# Side-chain replacements in a minibinder for Psyc_0793

The starting design is a 75-residue minibinder that the model cannot place confidently on its target, the nucleoid-associated protein Psyc_0793.

Target sequence: MNIQALMQQAQTMQKKVEANVENAKKDLANKEVHAEAGSGLVKVTMTGRHVVKRLTIDPSLLEDEPDMIEDLIAAAINDAVRQADELYETTMAGATSGMGLPPGMQGMF

Starting binder: SDLSLKVYADIELKSGSPEELGRIVERALRKVPISLGVEVPDDESIIVEAHLYVKDPDGNRWHIDVSRGRIERLN

A model of the two together, with the target as the first chain:
């Protein structure tokens, strides 16, 4: 048995996993989710890395009670976060799925 | 964690003031962060940055830095 060859193979696999994960994180920054609240009166575009790129507020809402507008903005952003978290999970599962990792190790990234 | 909440929004006001809009957005953003569920190291703290670019009813353009409560006219 060649222990040095086995260790080099493990290091190569680790580097491949790290590269796939790094690429997946870059992809997530370029992927977007879209969320709405109030039947479209508030719209949010958020990246897979939780950056809100655009927040659109219908001008008619700006004449309403401040609490209502605040709640709709928060609801739209919270929904965008849920979508982005799902996108993250899907993307990371794809980045690690072909490598034979134990299920517990896939969650480590 | 990798979480930061950064908001960039272009808004056209038909009525009201950029100051009032800034307060509304600031309060809305305060309602979001706890549901994100991300643990942030003390030295990196959750960063909430919001920058609104507003055209008021008179056609003036404004930049609102919501985090710092600063409002600047751009034109």

All structures here are computed, as is every verdict on whether binding improves, worsens or holds; nothing is measured. Each design is made from the baseline, the best design so far, and compared with it. Replacements are always in the binder.

## D2N and R27W

What do D2N in a loop and R27W in the first helix do? Predicted affinity falls. Two charges disappear and a bulky ring arrives, but with no reliable pose before or after, contacts cannot explain the decline.

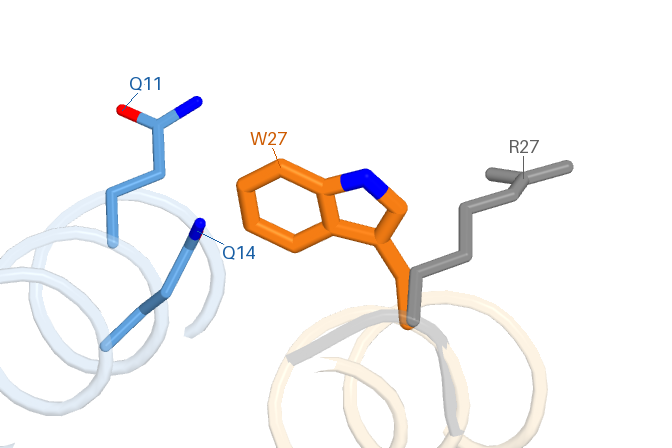
R27W near target Gln11 and Gln14, with the old binder overlaid on the new pose and, as in all close-ups, the old side chain gray, the new orange and target residues blue. In every panel, a dashed line is a polar contact in that particular model; a bond that most other predictions lack is treated as absent in the text.

## A9M, L13M and R27K

How does the binder fare with A9M and L13M in its first strand, plus R27K? Predicted affinity barely moves, so the baseline stays. Contacts can now be read, however: Met9 rests against target Leu55, and Lys27, positive like the arginine it replaces, forms a salt bridge with target Glu70. Met13 finds no lasting partner.

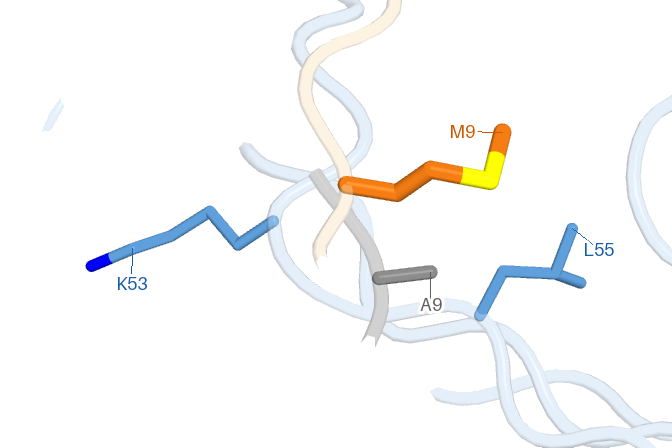
A9M with target Lys53 and Leu55.

## S4L and A28D

What follows from S4L in a loop and A28D in the helix? The modelled interaction gets weaker. Small side chains give way to a hydrophobic one and an acid, but the placement remains too uncertain to blame either.

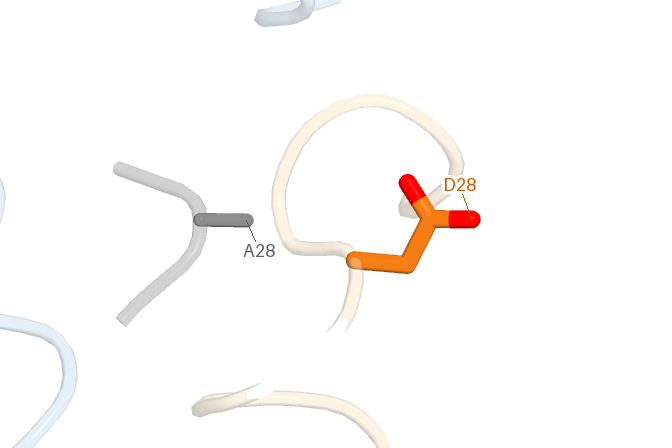
A28D, with the old binder overlaid and no target residue near enough to draw.

## V7T and K14R

Do the conservative replacements V7T and K14R matter? By the model, this design is less likely to bind. Thr7 adds a hydroxyl to the strand and Arg14 keeps a loop's positive charge; no dependable contacts show which is responsible.

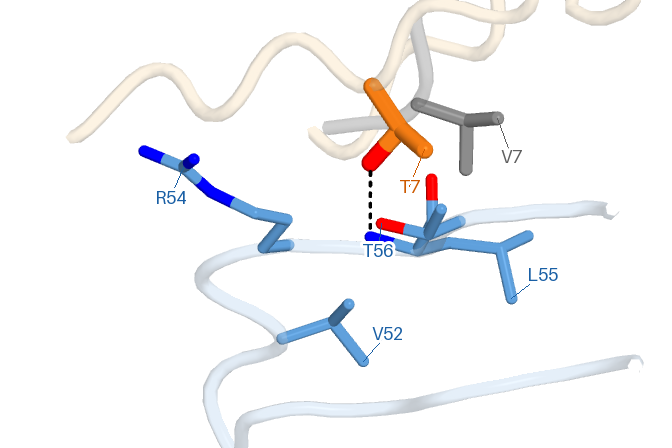
V7T near target Val52, Arg54, Leu55 and Thr56, with the old binder overlaid.

## V7A, Y8I and A9V

What if V7A, Y8I and A9V reshape the first strand? Predicted affinity drops. Isoleucine and valine generally suit strands, but that preference is evidently not enough here, and the pose stays unresolved.

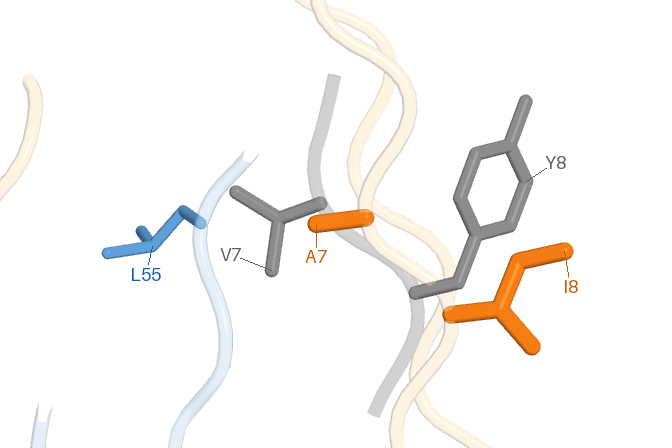
Y8I and V7A near target Leu55, with the old binder overlaid.

## S15F and V25E

How do S15F in a loop and V25E in the helix compare with the baseline? They weaken the modelled interaction. Trading valine for a charge could disturb the helix's packing, though without a trustworthy pose this is conjecture.

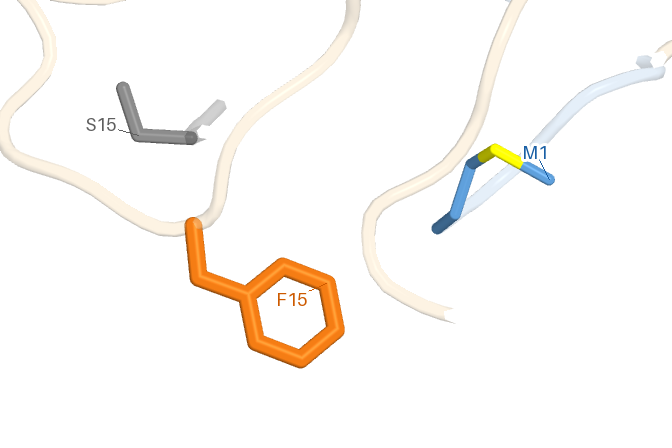
S15F near target Met1, with the old binder overlaid.

## K14A and E20R

What comes of pairing K14A with E20R in the helix? Predicted affinity rises, and this design becomes the baseline. The binder now has a defined pose, in which Arg20 hydrogen-bonds to the backbone of target Leu62 and Asp64, while Ala14 makes no steady contact.

Arginine can donate hydrogen bonds to backbone carbonyls, and this part of the target is acidic, so it plausibly fits better than glutamate. The two replacements are not tested separately, however.

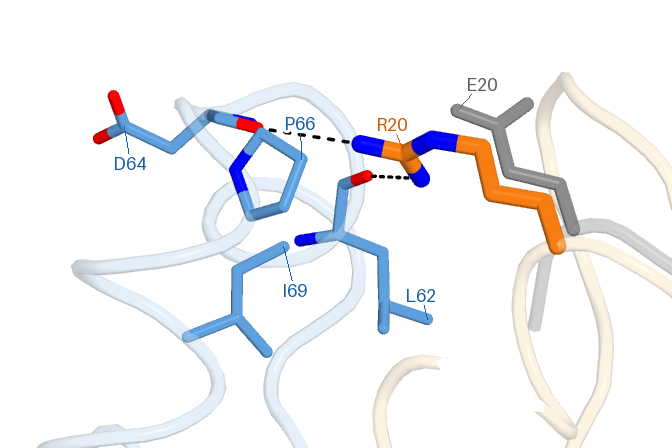
E20R with target Leu62, Asp64, Pro66 and Ile69.

## L21I and L36N

What happens when L21I and L36N replace two helix leucines? The modelled interaction gets stronger, and both are carried forward. Leu21 only grazes target Leu62, whereas Ile21 grazes Ile57 too. Asn36 gives up leucine's packing on target Val81 for a faint touch on Asp85, and binder Pro33 loses its contact with target Asn78. These changes do not readily explain the gain.

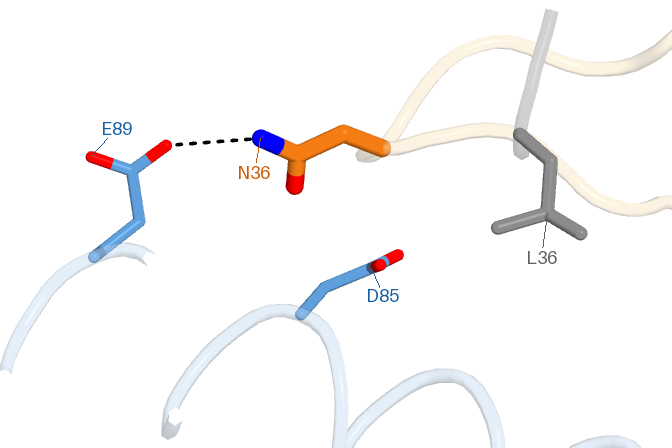
L36N near target Asp85 and Glu89, with the old binder overlaid.

## K6R, N36F and P57K

What is the effect of K6R in the strand, N36F in the helix and P57K in a loop? Predicted affinity holds about level, and the baseline is retained. Like lysine, Arg6 lies against target Val51 and pairs its backbone with target His50 and Val52, bonds that need no particular side chain. Phe36 loses only the faint touch on target Asp85, and binder position 57 has no steady target contact either way.

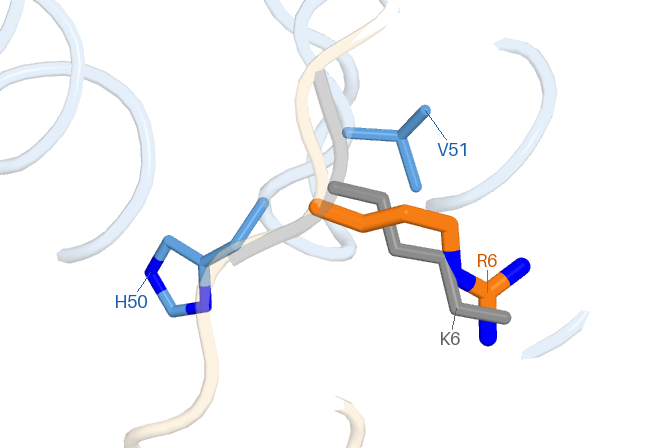
K6R with target His50 and Val51.

## S4G, K6Q and A9I

How does the first strand's region respond to S4G, K6Q and A9I? The design is less likely to bind, by the model. Gln6 keeps the contacts with target Val51 and Val52 but loses the backbone bond to His50. Gly4 still skims target His50, and Ile9, like alanine, meets target Leu55. Glycine's flexibility might loosen the end of the strand pairing, but no replacement is isolated.

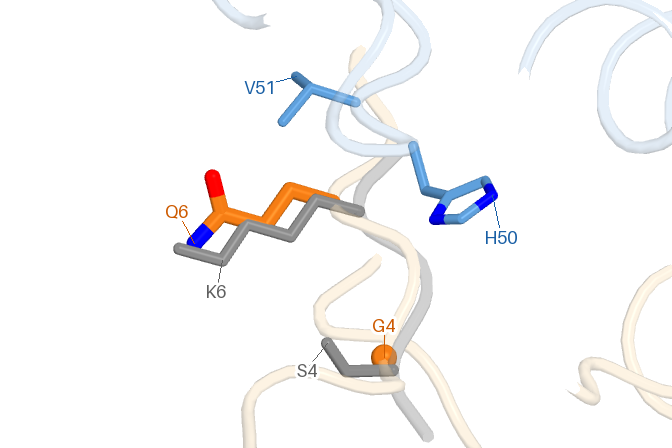
K6Q and S4G with target His50 and Val51.

## V7T, R20H and I21Q

Where do V7T, R20H and I21Q lead? Predicted affinity falls, and the binder sits differently. Thr7 loses valine's packing on target Val52, His20 loses arginine's bonds to the target backbone, and Gln21 leaves target Ile57 and Leu62 to brush Met1. Making two hydrophobic positions polar while shortening a hydrogen-bond donor probably undermines the earlier pose at several points.

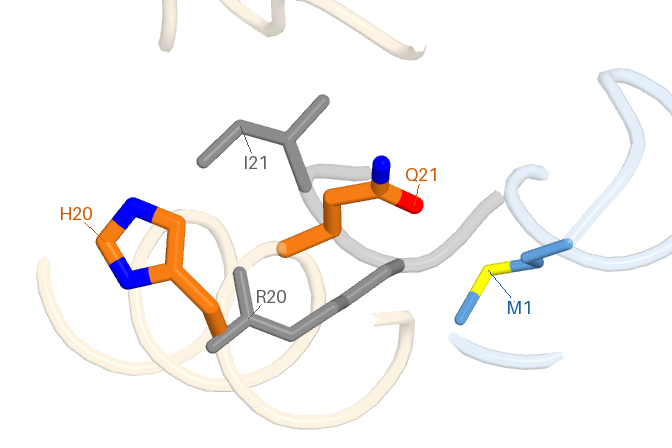
R20H and I21Q near target Met1, with the old binder overlaid.

## S15D and K55R

What do S15D in a loop and K55R in the second strand change? The modelled interaction is about as strong as before, so neither is kept. Asp15 loses serine's hydrogen bond to target Glu63, as expected between two acids, which suggests that bond is dispensable. Neither lysine nor arginine at binder position 55 steadily engages the target.

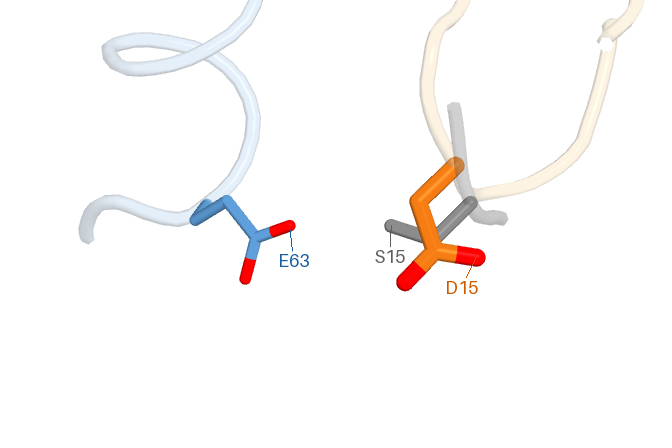
S15D with target Glu63.

## R20Y and A28N

How does the helix take R20Y and A28N? Predicted affinity falls sharply, and no reliable pose remains. In the baseline, Arg20 bonds to the target backbone and Ala28 nestles against target Glu70 and Ile73. Tyrosine lacks arginine's charge and multiple donors, while asparagine may crowd a spot that fits a methyl group. Either could be responsible.

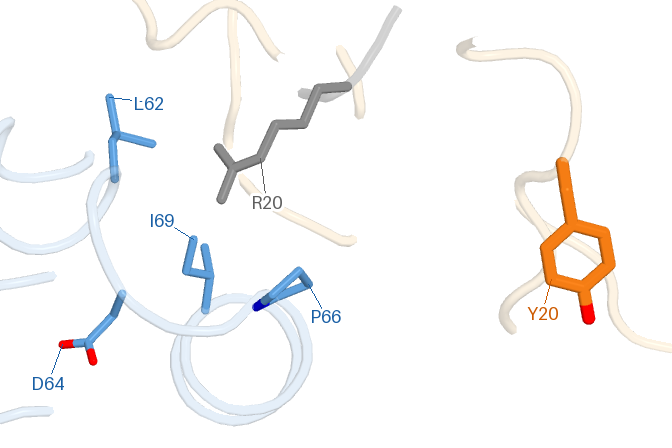
R20Y overlaid on the earlier pose, with target Leu62, Asp64, Pro66 and Ile69.

## R27D and A28H

What about the neighbouring replacements R27D and A28H? The modelled interaction becomes far weaker, and the placement turns uncertain. Baseline Arg27 lies against target Glu70 and forms a salt bridge with it, so aspartate would swap attraction for repulsion. Histidine also puts a ring where Ala28 fits against the target helix, possibly forcing the surfaces apart.

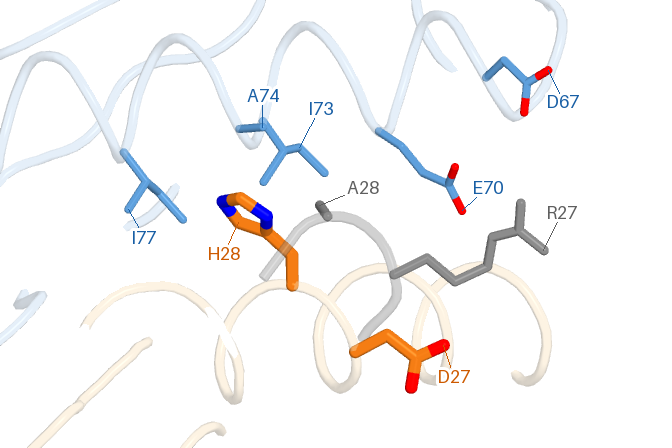
A28H and R27D with target Asp67, Glu70, Ile73, Ala74 and Ile77.

## K6W and A28K

What results from K6W together with A28K? By the model, binding becomes much less likely. With no dependable pose, neither Lys6's backbone pairing nor Ala28's packing has a clear counterpart. Tryptophan may be too bulky beside target Val51, and lysine too long for position 28, despite the acidic target Glu70 nearby. Every replacement of Ala28 accompanies a decline, although none is made alone.

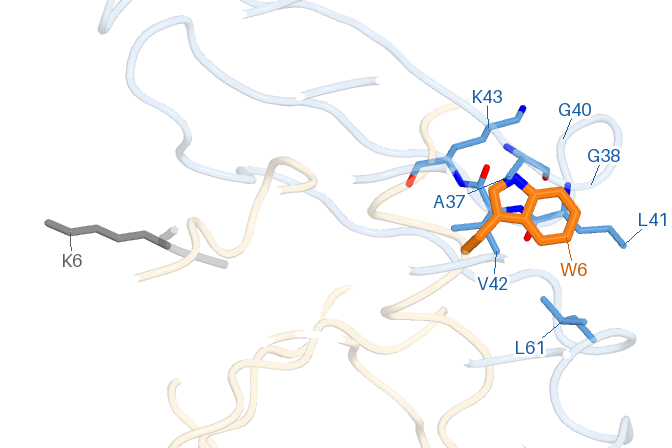
K6W overlaid on the earlier pose, near target residues including Leu41, Val42, Lys43 and Leu61.

## S4Y, A14K and I34E

What do S4Y, A14K and I34E do together? Predicted affinity rises greatly, and all three are kept. Where serine only skims target His50, Tyr4 packs against it and adds a backbone hydrogen bond. The restored Lys14 rests on target Pro59, which suggests alanine was not the source of the earlier gain. Glu34 gives up isoleucine's slight contacts with target His50 and Val81.

Elsewhere, binder Leu5 gains packing on target Ile77, Tyr8 gains a backbone bond with target Leu55, and Asn36 hydrogen-bonds to target Asn78. The whole interface appears better seated, though no single replacement can take the credit.

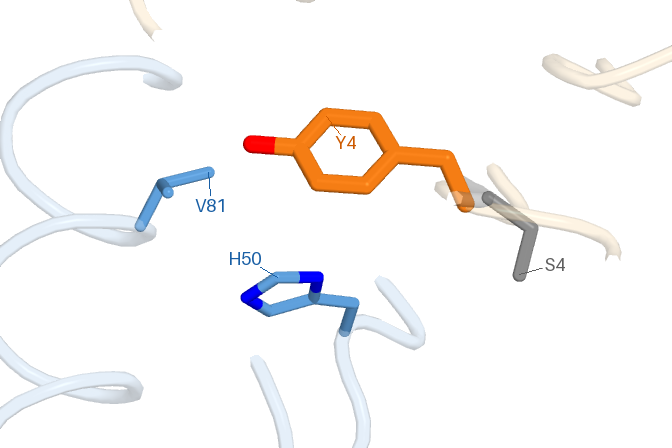
S4Y with target His50 and Val81.

## The resulting binder

This last design is the best overall, with a confidently modelled interface and far higher predicted affinity than the start. It carries S4Y, E20R, L21I, I34E and L36N.

Final sequence: SDLYLKVYADIELKSGSPERIGRIVERALRKVPESNGVEVPDDESIIVEAHLYVKDPDGNRWHIDVSRGRIERLN

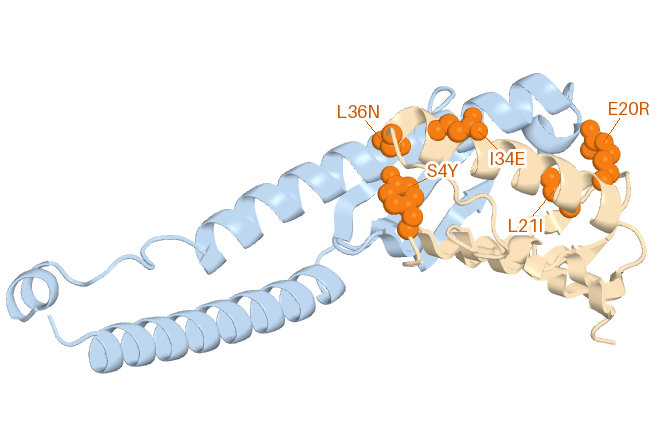
The final complex, with the target pale blue, the binder pale orange and side chains that differ from the start as orange spheres.

## What this target wants

The predictions favor a binder that pairs a strand with the target's strand and lays a helix against the target's helix. Binder Lys6 (or arginine) and Tyr8 supply backbone bonds to target His50, Val52 and Leu55. Aromatic Tyr4 covers target His50, while hydrophobic Leu5, Val7, Ala9 and Ile11 meet target Ile77, Val52, Leu55 and Ile57, respectively.

Along the binder helix, they favor arginine at 20 for the target backbone at Leu62 and Asp64, and positive residues at 27 and 31 for target Glu70 and Asp71. Ile21, Ile24, Ala28 and Val32 provide nonpolar packing from target Leu62 to Ile77, and polar Asn36 bonds to target Asn78.

With the caveat that replacements come in groups, the predictions argue against polar residues at binder positions 7 and 21, tryptophan at 6, giving up Arg20, an acid at 27, and anything larger than alanine at 28.